# Editing a minibinder against bacterial methylmalonyl-CoA mutase

A tyrosine on a surface loop marks the middle of this site on bacterial methylmalonyl-CoA mutase, a vitamin B12-dependent enzyme. Glycine-containing loops lie beside it, with charged helices farther out. The binder has 91 residues and meets the site with two helices.

Target sequence: MPKRQQRIIMAKMGLDSHDNGLRIVSKWLADSGYEVIYAGVYNSAERILQMTIEEGADAIGLSFLGGEHLHYTGKLLEMLRTHDLGHVKFFAGGIIPPADVVALKDMGVDAVFTPGAQRREILSVIGKCLGVSEDSVHEK

Starting binder: SFQAAQDDLIRKQSKFNPALSKIYNEIQAERQRRLAALYALGLGQKESDKRRRQIDKEAAEVGDAHYEAFKPAPDEVAEDYMRKRREVRAQ

Predicted complex (target, then binder):
């Protein structure tokens, strides 16, 4: 039986407004049948939490370019946990050093995407995390 | 359709705030200067990663302080998209 359409919040936190990667991955997800809740740039953890609750989001994806990934991921994961939203899947992407990929997964991030990750790889990994088969995802 | 509206809105580049961009760029320039000085020390990978993480953390904390003081308005592209989502649901 096909799974309910999954909702994914796509965001950048803090002052970083470099949004090319965020927009590109958001488009790939939308084209593949996900419901993308585009939060854009300048988000606080509180704003993302409120959107997660209001929209009933299944996942959150964050984009990082400036070394903020451990800091903001830690803030948001703690806030999700304290609001009984620890079941929400968490994806991180961007410029993330190899040692920090391990650290993010140890913190509870479900998938981390570094530069060079291809569209097909990203979609396959996210689908697996959300229980969506590749056959039920539209690609073109 | 709703998906076509998503595509159009996601394609639009967010309008950045020049004052915030200037602050962020200054923080990143200082972070990059500190990273260059760190890597010039030739430390082993484990120690280098530990110190890099501290540099990253301190830069992020400076950014947070500016964020909380500035209290940026929401991203206009994202707010417009959320408004359209609410309109569709009200149909």
């Amino acid at each position: 039986m096909p799974k309910r359409q999954q909702r994914i919040i796509m965001a950048k936190m803090g002052l970083d407004s470099h949004d090319n990667g965020l927009r590109i991955v958001s488009k790939w997800l939308a084209d593949s049948g996900y419901e993308v809740i585009y939060a854009g740039v300048y988000n606080s953890a509180e704003r993302i939490l409120q959107m997660t609750i209001e929209e009933g989001a299944d996942a959150i994806g964050l984009s990082f370019l400036g070394g903020e990934h451990l800091h903001y991921t830690g803030k948001l994961l703690e806030m999700l946990r304290t609001h009984d939203l620890g079941h929400v899947k968490f994806f991180a992407g961007g410029i993330i050093p190899p040692a920090d990929v391990v650290a993010l997964k140890d913190m509870g991030v479900d998938a981390v995407f570094t530069p060079g990750a291809q569209r097909r790889e990203i979609l396959s990994v996210i689908g697996k995390c959300l229980g969506v088969s590749e056959d039920s995802v539209h690609e073109k | 359709s709703f998906q076509a509206a998503q595509d159009d809105l996601i394609r639009k580049q967010s309008k950045f705030n020049p004052a915030l961009s200037k602050i962020y760029n200054e923080i990143q320039a200082e972070r990059q200067r500190r990273l260059a000085a760190l890597y010039a020390l030739g430390l082993g990978q484990k120690e280098s990663d530990k110190r890099r993480r501290q540099i990253d953390k301190e830069a992020a904390e400076v950014g947070d302080a500016h964020y909380e003081a500035f209290k940026p308005a929401p991203d206009e592209v994202a707010e417009d998209y959320m408004r359209k989502r609410r309109e569709v649901r009200a149909q």

All structures are computed, and each effect on binding is inferred from how the modelled interface rates, with nothing measured. Each variant adds binder edits to the baseline, the best design so far, and is compared with it.

## Asn17Asp + Asp64Lys

Asn17, on helix 1, rests against target Tyr42 and hydrogen-bonds to it through its own backbone. Asp64, on helix 2, hydrogen-bonds to target His71 and Tyr72 and forms a salt bridge with Lys75.

The pair is predicted to be beneficial and becomes the baseline. Asp17 hydrogen-bonds to target Tyr42, while Lys64 loses the aspartate's bonds and sits near the like-charged Lys75. The pose shifts, bringing binder Leu9 and Gln13 onto target Ala39. Since position 64 looks poorer, the gain plausibly comes from Asp17 and the new seating.

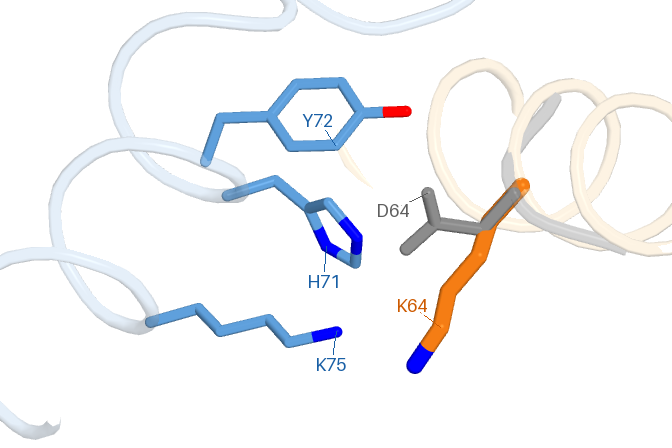
Asp64Lys beside target His71, Tyr72 and Lys75, with the old side chain gray, the new one orange and target residues blue. Each close-up shows one of several predicted models, with close polar atoms joined by dashes; the description keeps to bonds found in a majority of the models.

## Ala78Ile + Arg89Tyr

On helix 2, Ala78 lies against target Arg47. Arg89 forms salt bridges with target Glu35 and Glu55, close to the positive Arg7.

This variant is predicted to be severely damaging and is dropped. The model cannot place it reliably, so its contacts are unknown. A branched isoleucine may crowd a spot that fits alanine, although the edits are not separated.

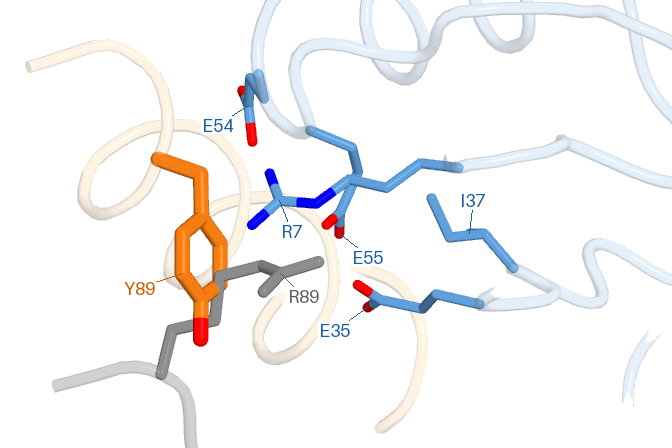
Arg89Tyr, laid onto the earlier design's pose, near target Arg7, Glu35, Ile37, Glu54 and Glu55.

## Tyr67Phe + Tyr81Trp

Both tyrosines are on helix 2. Tyr67 covers target Gly14, Leu15, Tyr42 and Ser44, hydrogen-bonding to the backbone of the last two. Tyr81 leans on target Tyr38 and bonds to its backbone.

The variant ranks lower and is set aside. Phe67 keeps the packing without the hydrogen bonds, and Trp81 bonds to the backbone of target Val36 instead. The pose moves, and helix 1 loses contacts with target Tyr38 and Ala39. Accommodating the larger tryptophan may be what unsettles the fit.

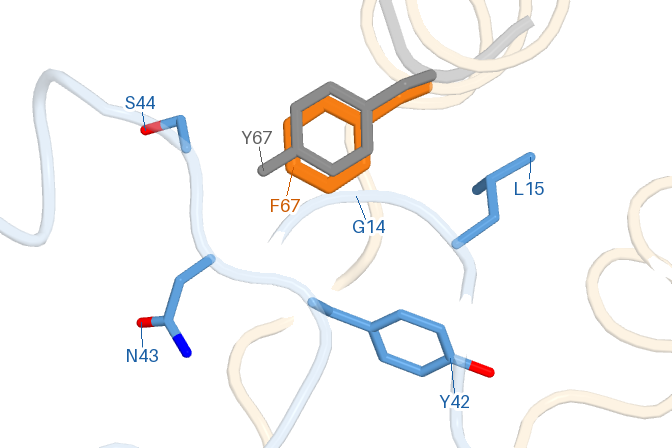
Tyr67Phe with target Gly14, Leu15, Tyr42, Asn43 and Ser44.

## Arg52Ser + Asp56Glu

Arg52, on helix 2, lies against target Pro97 and pairs with Asp100. Asp56 touches target Gly67, near that same negative Asp100.

Together the edits are expected to reduce affinity, so the baseline stands. Ser52 makes no lasting contact, and Glu56 only grazes target Gly67. The likely cost is the arginine, whose length and charge suit this acidic spot.

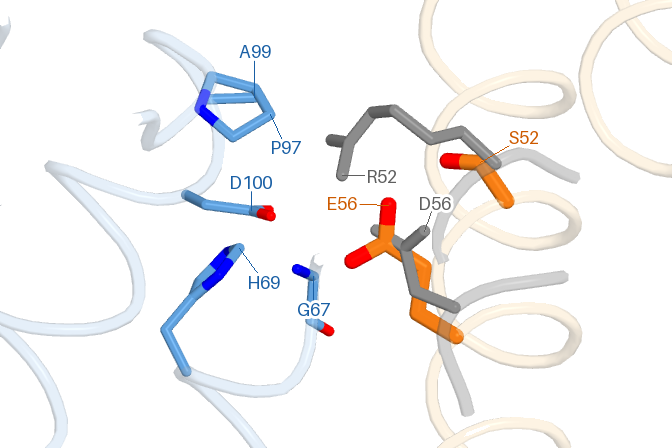
Arg52Ser and Asp56Glu near target Gly67, His69, Pro97, Ala99 and Asp100.

## Phe16Trp + Asp56Glu

Phe16, on helix 1, packs against target Tyr42, and Asp56 sits by target Gly67 and Asp100.

The change is predicted to be neutral and is not kept. Trp16 still meets target Tyr42, and Glu56 retains both the packing and the nearby like charge. This points to Arg52Ser as the cause of the preceding loss.

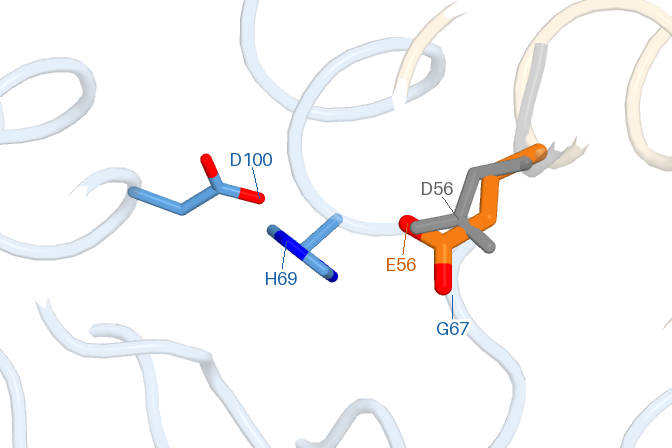
Asp56Glu with target Gly67, His69 and Asp100.

## Lys64Asp + Pro74Leu

Lys64 faces the positive target Lys75, and Pro74, also on helix 2, touches target Tyr42.

A stronger binder is expected, and this becomes the baseline. Asp64 recovers its hydrogen bonds to target His71 and Tyr72 and its salt bridge with Lys75. Leu74 stays against target Tyr42, and binder Ile23 now reaches target Leu15. Trading repulsion for attraction probably helps, though leucine may also contribute through packing or a more regular helix.

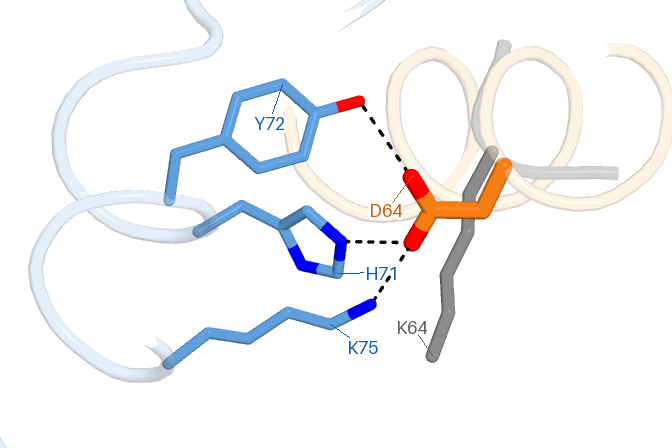
Lys64Asp with target His71, Tyr72 and Lys75.

## Arg85Asn + Arg86Lys

Near the end of helix 2, Arg85 pairs with target Glu35 and Glu55 and lies on Ile37. Arg86 pairs with target Glu54.

The variant ranks level with the baseline and is not adopted. Both new side chains only brush the target, and their salt bridges are gone. Such peripheral ion pairs may add little because water competes for them.

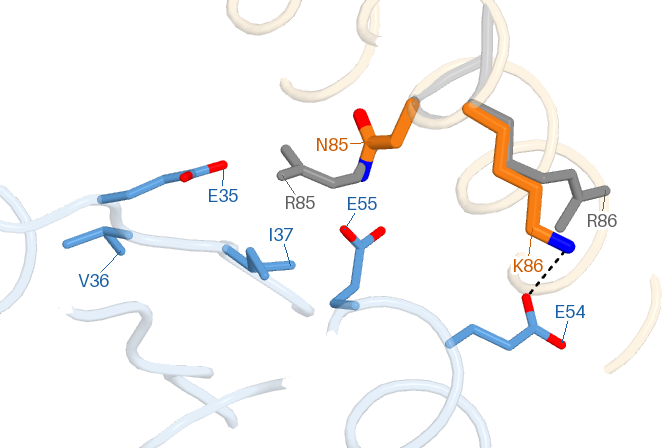
Arg85Asn and Arg86Lys near target Glu35, Val36, Ile37, Glu54 and Glu55.

## Ser48Thr + Asp49Asn

On helix 2, Ser48 has no consistent contact, and Asp49 just reaches target Ala99.

These edits are predicted to be neutral, leaving the baseline in place. Thr48 and Asn49 engage the target no more than before, as fits positions at the fringe of the interface.

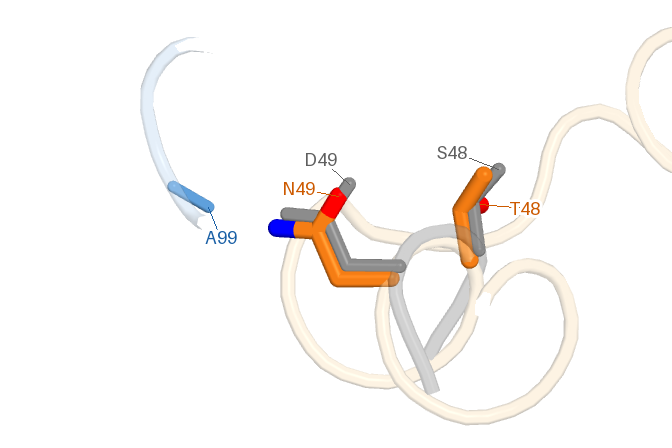
Ser48Thr and Asp49Asn near target Ala99.

## Ile10Phe + Asp75Glu

Ile10, on helix 1, packs against target Arg23 and Tyr38. Asp75, on helix 2, forms a salt bridge with target Arg47.

No change in affinity is expected, and neither edit is kept. Phe10 only skims target Asp19 and Arg23, so its extra bulk finds no apparent use. Glu75 preserves the charge and the salt bridge.

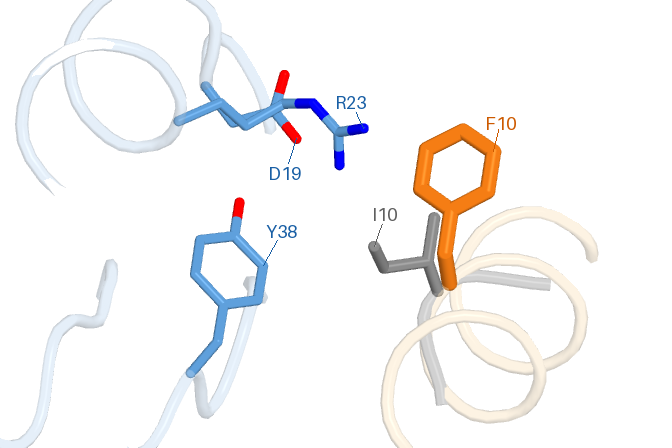
Ile10Phe with target Asp19, Arg23 and Tyr38.

## Arg31Gln + Asp56Glu

Arg31, on helix 1, rests on target Gly66 and hydrogen-bonds to its backbone. Asp56 lies on the neighbouring target Gly67.

The pair is predicted to be tolerated, without a gain, and the baseline stays. Gln31 keeps the hydrogen bond, which needs no positive charge, and Glu56 behaves like the aspartate.

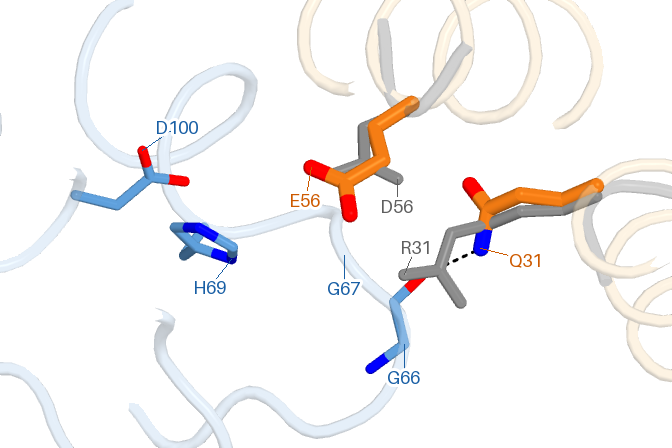
Arg31Gln and Asp56Glu near target Gly66, Gly67, His69 and Asp100.

## Leu9Ile + Asp49Asn

Leu9, on helix 1, packs against target Ala39, while Asp49 is in marginal contact with target Ala99.

The ranking is essentially unchanged, so the variant is left behind. Ile9 touches target Tyr38 and Ala39 only lightly, and Asn49 remains marginal. The leucine's contact seems to count for little.

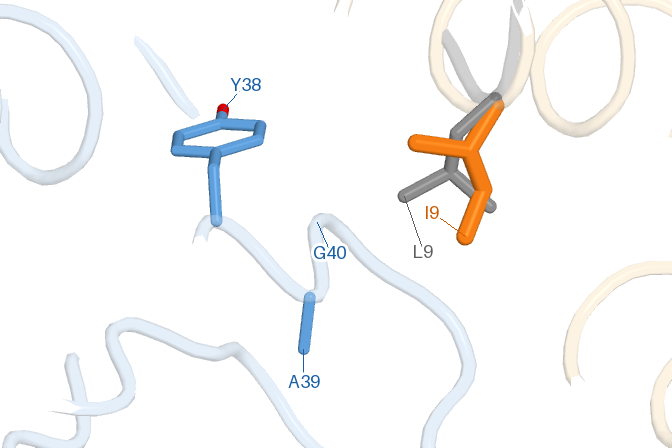
Leu9Ile with target Tyr38, Ala39 and Gly40.

## Leu9Glu + Tyr67Glu

Leu9 sits on target Ala39. Tyr67 spans target Gly14, Leu15, Tyr42 and Ser44, with hydrogen bonds to the loop backbone.

The combination is predicted to be neutral and is not carried forward. Glu9 hardly reaches target Ala39, and Glu67 keeps only target Leu15. The contacts do not explain why so much can be lost so cheaply. The result does suggest that Tyr81Trp, more than the missing hydroxyl at 67, accounts for the lower rank of Tyr67Phe + Tyr81Trp.

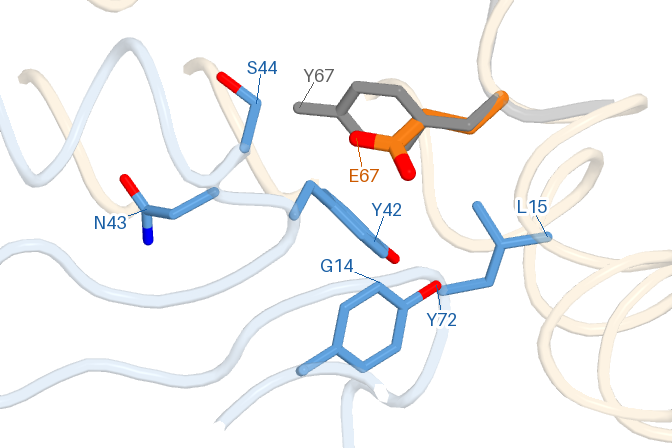
Tyr67Glu with target Gly14, Leu15, Tyr42, Asn43, Ser44 and Tyr72.

## Gln6Glu + Tyr24Arg

On helix 1, Gln6 touches target Tyr38, and Tyr24 lies over target Leu15 and Asp16.

Affinity is expected to stay about the same, and the baseline is retained. Both replacements keep the packing, and Arg24 adds hydrogen bonds to target Ser17 and the Leu15 backbone. These may merely replace bonds to water.

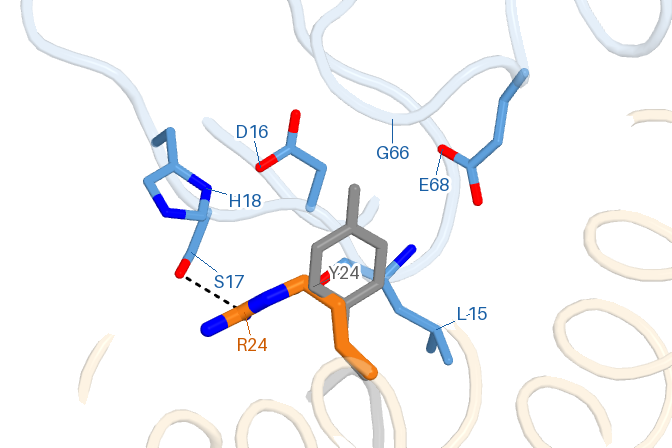
Tyr24Arg with target Leu15, Asp16, Ser17, His18, Gly66 and Glu68.

## Gln6Met + Leu9Asn

Gln6 and Leu9 meet target Tyr38 and Ala39, respectively.

This variant ranks alongside the baseline and does not replace it. Met6 still lies on target Tyr38, while Asn9 makes only glancing contact. The start of helix 1 appears to accept polar and nonpolar side chains alike.

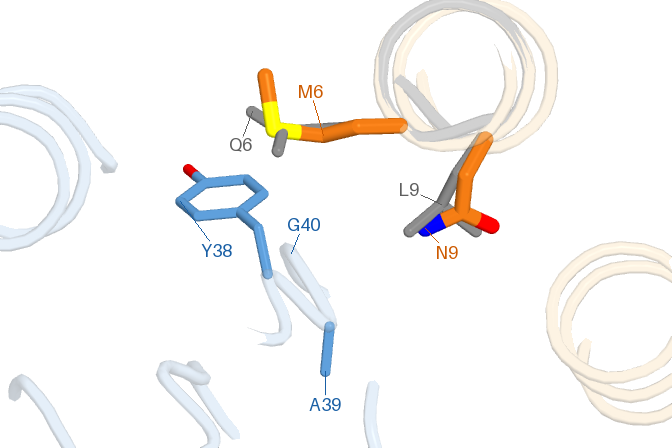
Gln6Met and Leu9Asn near target Tyr38, Ala39 and Gly40.

## Arg31Leu + Glu79Ser

Arg31 bonds to the backbone of target Gly66. Glu79, on helix 2, pairs with target Arg47 and hydrogen-bonds to Gln50.

The predicted effect is neutral, and the edits are not kept. Leu31 loses its hydrogen bond, so that bond looks dispensable. Ser79 and the backbone of binder Asp75 both hydrogen-bond to target Arg47, perhaps offsetting the lost salt bridge.

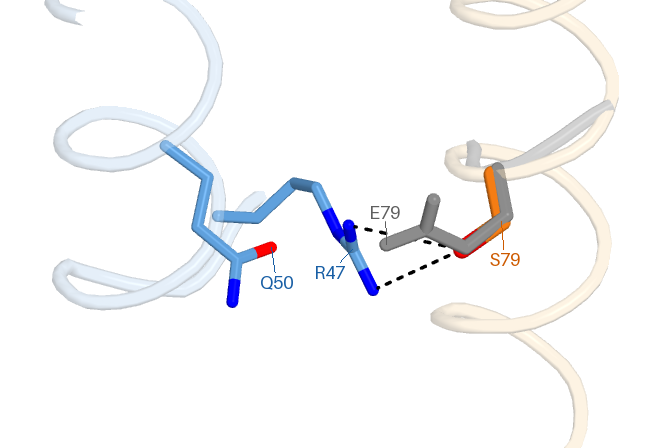
Glu79Ser with target Arg47 and Gln50.

## Glu79Asp + Arg89Phe

Glu79 engages target Arg47 and Gln50, and Arg89 bridges to target Glu35 and Glu55.

Both edits together are predicted to be tolerated, with no advantage, so the baseline holds. Asp79 keeps the salt bridge, while Phe89 has no stable contact. Since an aromatic ring is accepted here, Ala78Ile is the likelier source of the large drop with Ala78Ile + Arg89Tyr.

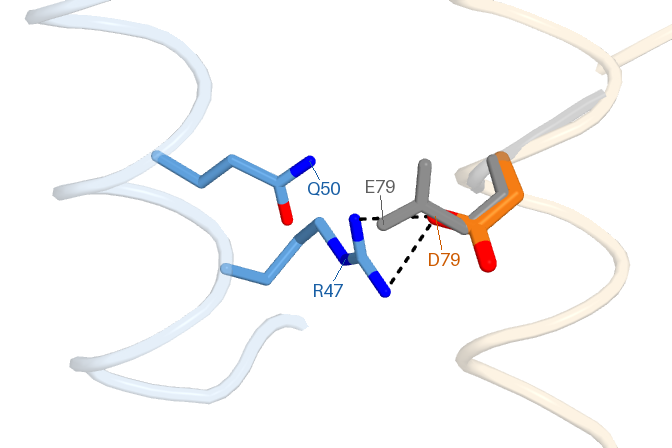
Glu79Asp with target Arg47 and Gln50.

## Tyr24Asp + Lys71Tyr

Tyr24 covers target Leu15 and Asp16. Lys71, on helix 2, faintly touches target Ser44 and Glu46.

The variant is expected to bind about as well as the baseline and is not adopted. Asp24 keeps target Leu15 but brings a like charge near Asp16, while Tyr71 settles on target Ser44. The effects may cancel, or both may be small.

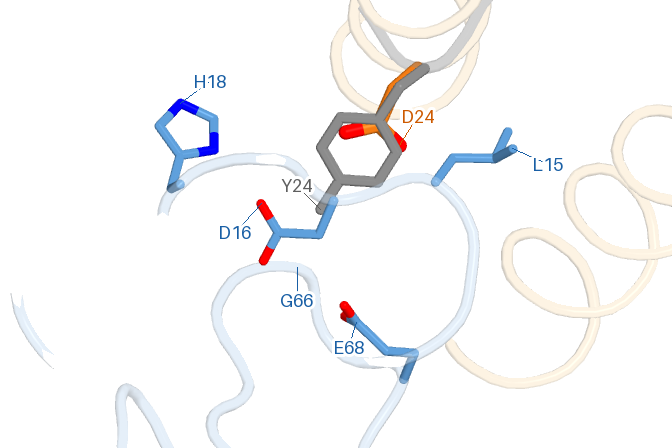
Tyr24Asp with target Leu15, Asp16, His18, Gly66 and Glu68.

## His66Tyr + Ala78Ser

On helix 2, His66 grazes target Leu15, and Ala78 lies against target Arg47.

The pair is predicted to be neutral and is not kept. Tyr66 remains peripheral, and Ser78 hydrogen-bonds to target Arg47. Tolerance of serine fits the idea that position 78 is limited by size more than polarity.

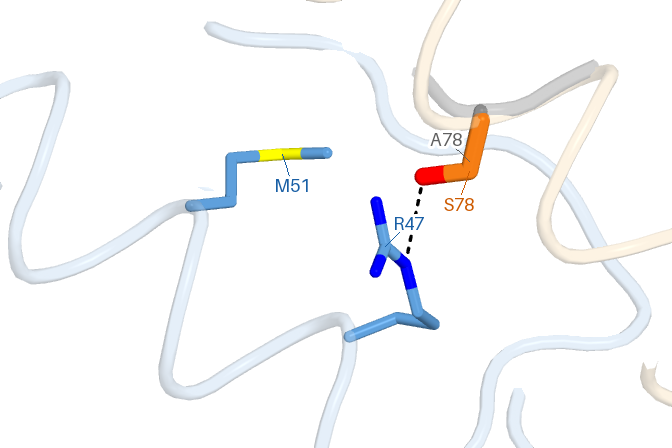
Ala78Ser with target Arg47 and Met51.

## The best design

The best design is the baseline produced by Lys64Asp + Pro74Leu. With position 64 restored, it differs from the start only by Asn17Asp + Pro74Leu, both touching target Tyr42. It ranks far higher than the start and has a confidently predicted interface, though neither edit is tested alone.

Final binder: SFQAAQDDLIRKQSKFDPALSKIYNEIQAERQRRLAALYALGLGQKESDKRRRQIDKEAAEVGDAHYEAFKPALDEVAEDYMRKRREVRAQ

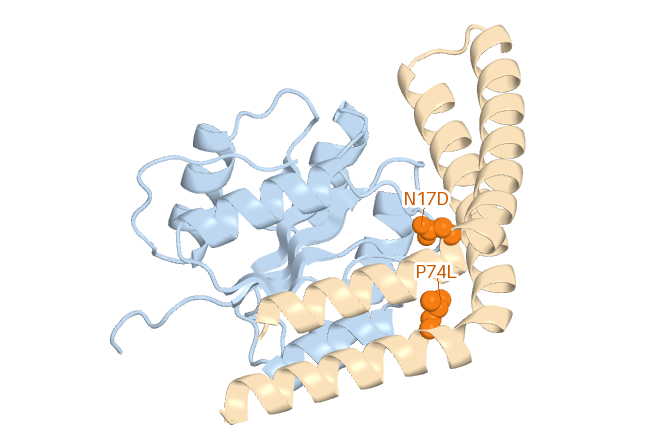
The whole final complex, with the target pale blue, the binder pale orange and side chains that differ from the start as orange spheres.

## What this target wants from a binder

The predictions favor surrounding target Tyr42 with a hydrogen-bonding aspartate at binder position 17 and nonpolar side chains at 16, 20 and 74. They also favor arginine at 52, facing target Asp100, and probably aspartate at 64, facing target His71, Tyr72 and Lys75. On helix 2, a small residue at 78 and tyrosine at 81 are the safer choices.

Binder positions 6, 9, 10, 24, 31, 67, 79, 85, 86 and 89 accept the substitutions in the neutral variants, even where contacts disappear. The changes to avoid, each inferred from paired edits, are a bulky branched residue at 78, tryptophan at 81, a short uncharged residue at 52 and a positive charge at 64.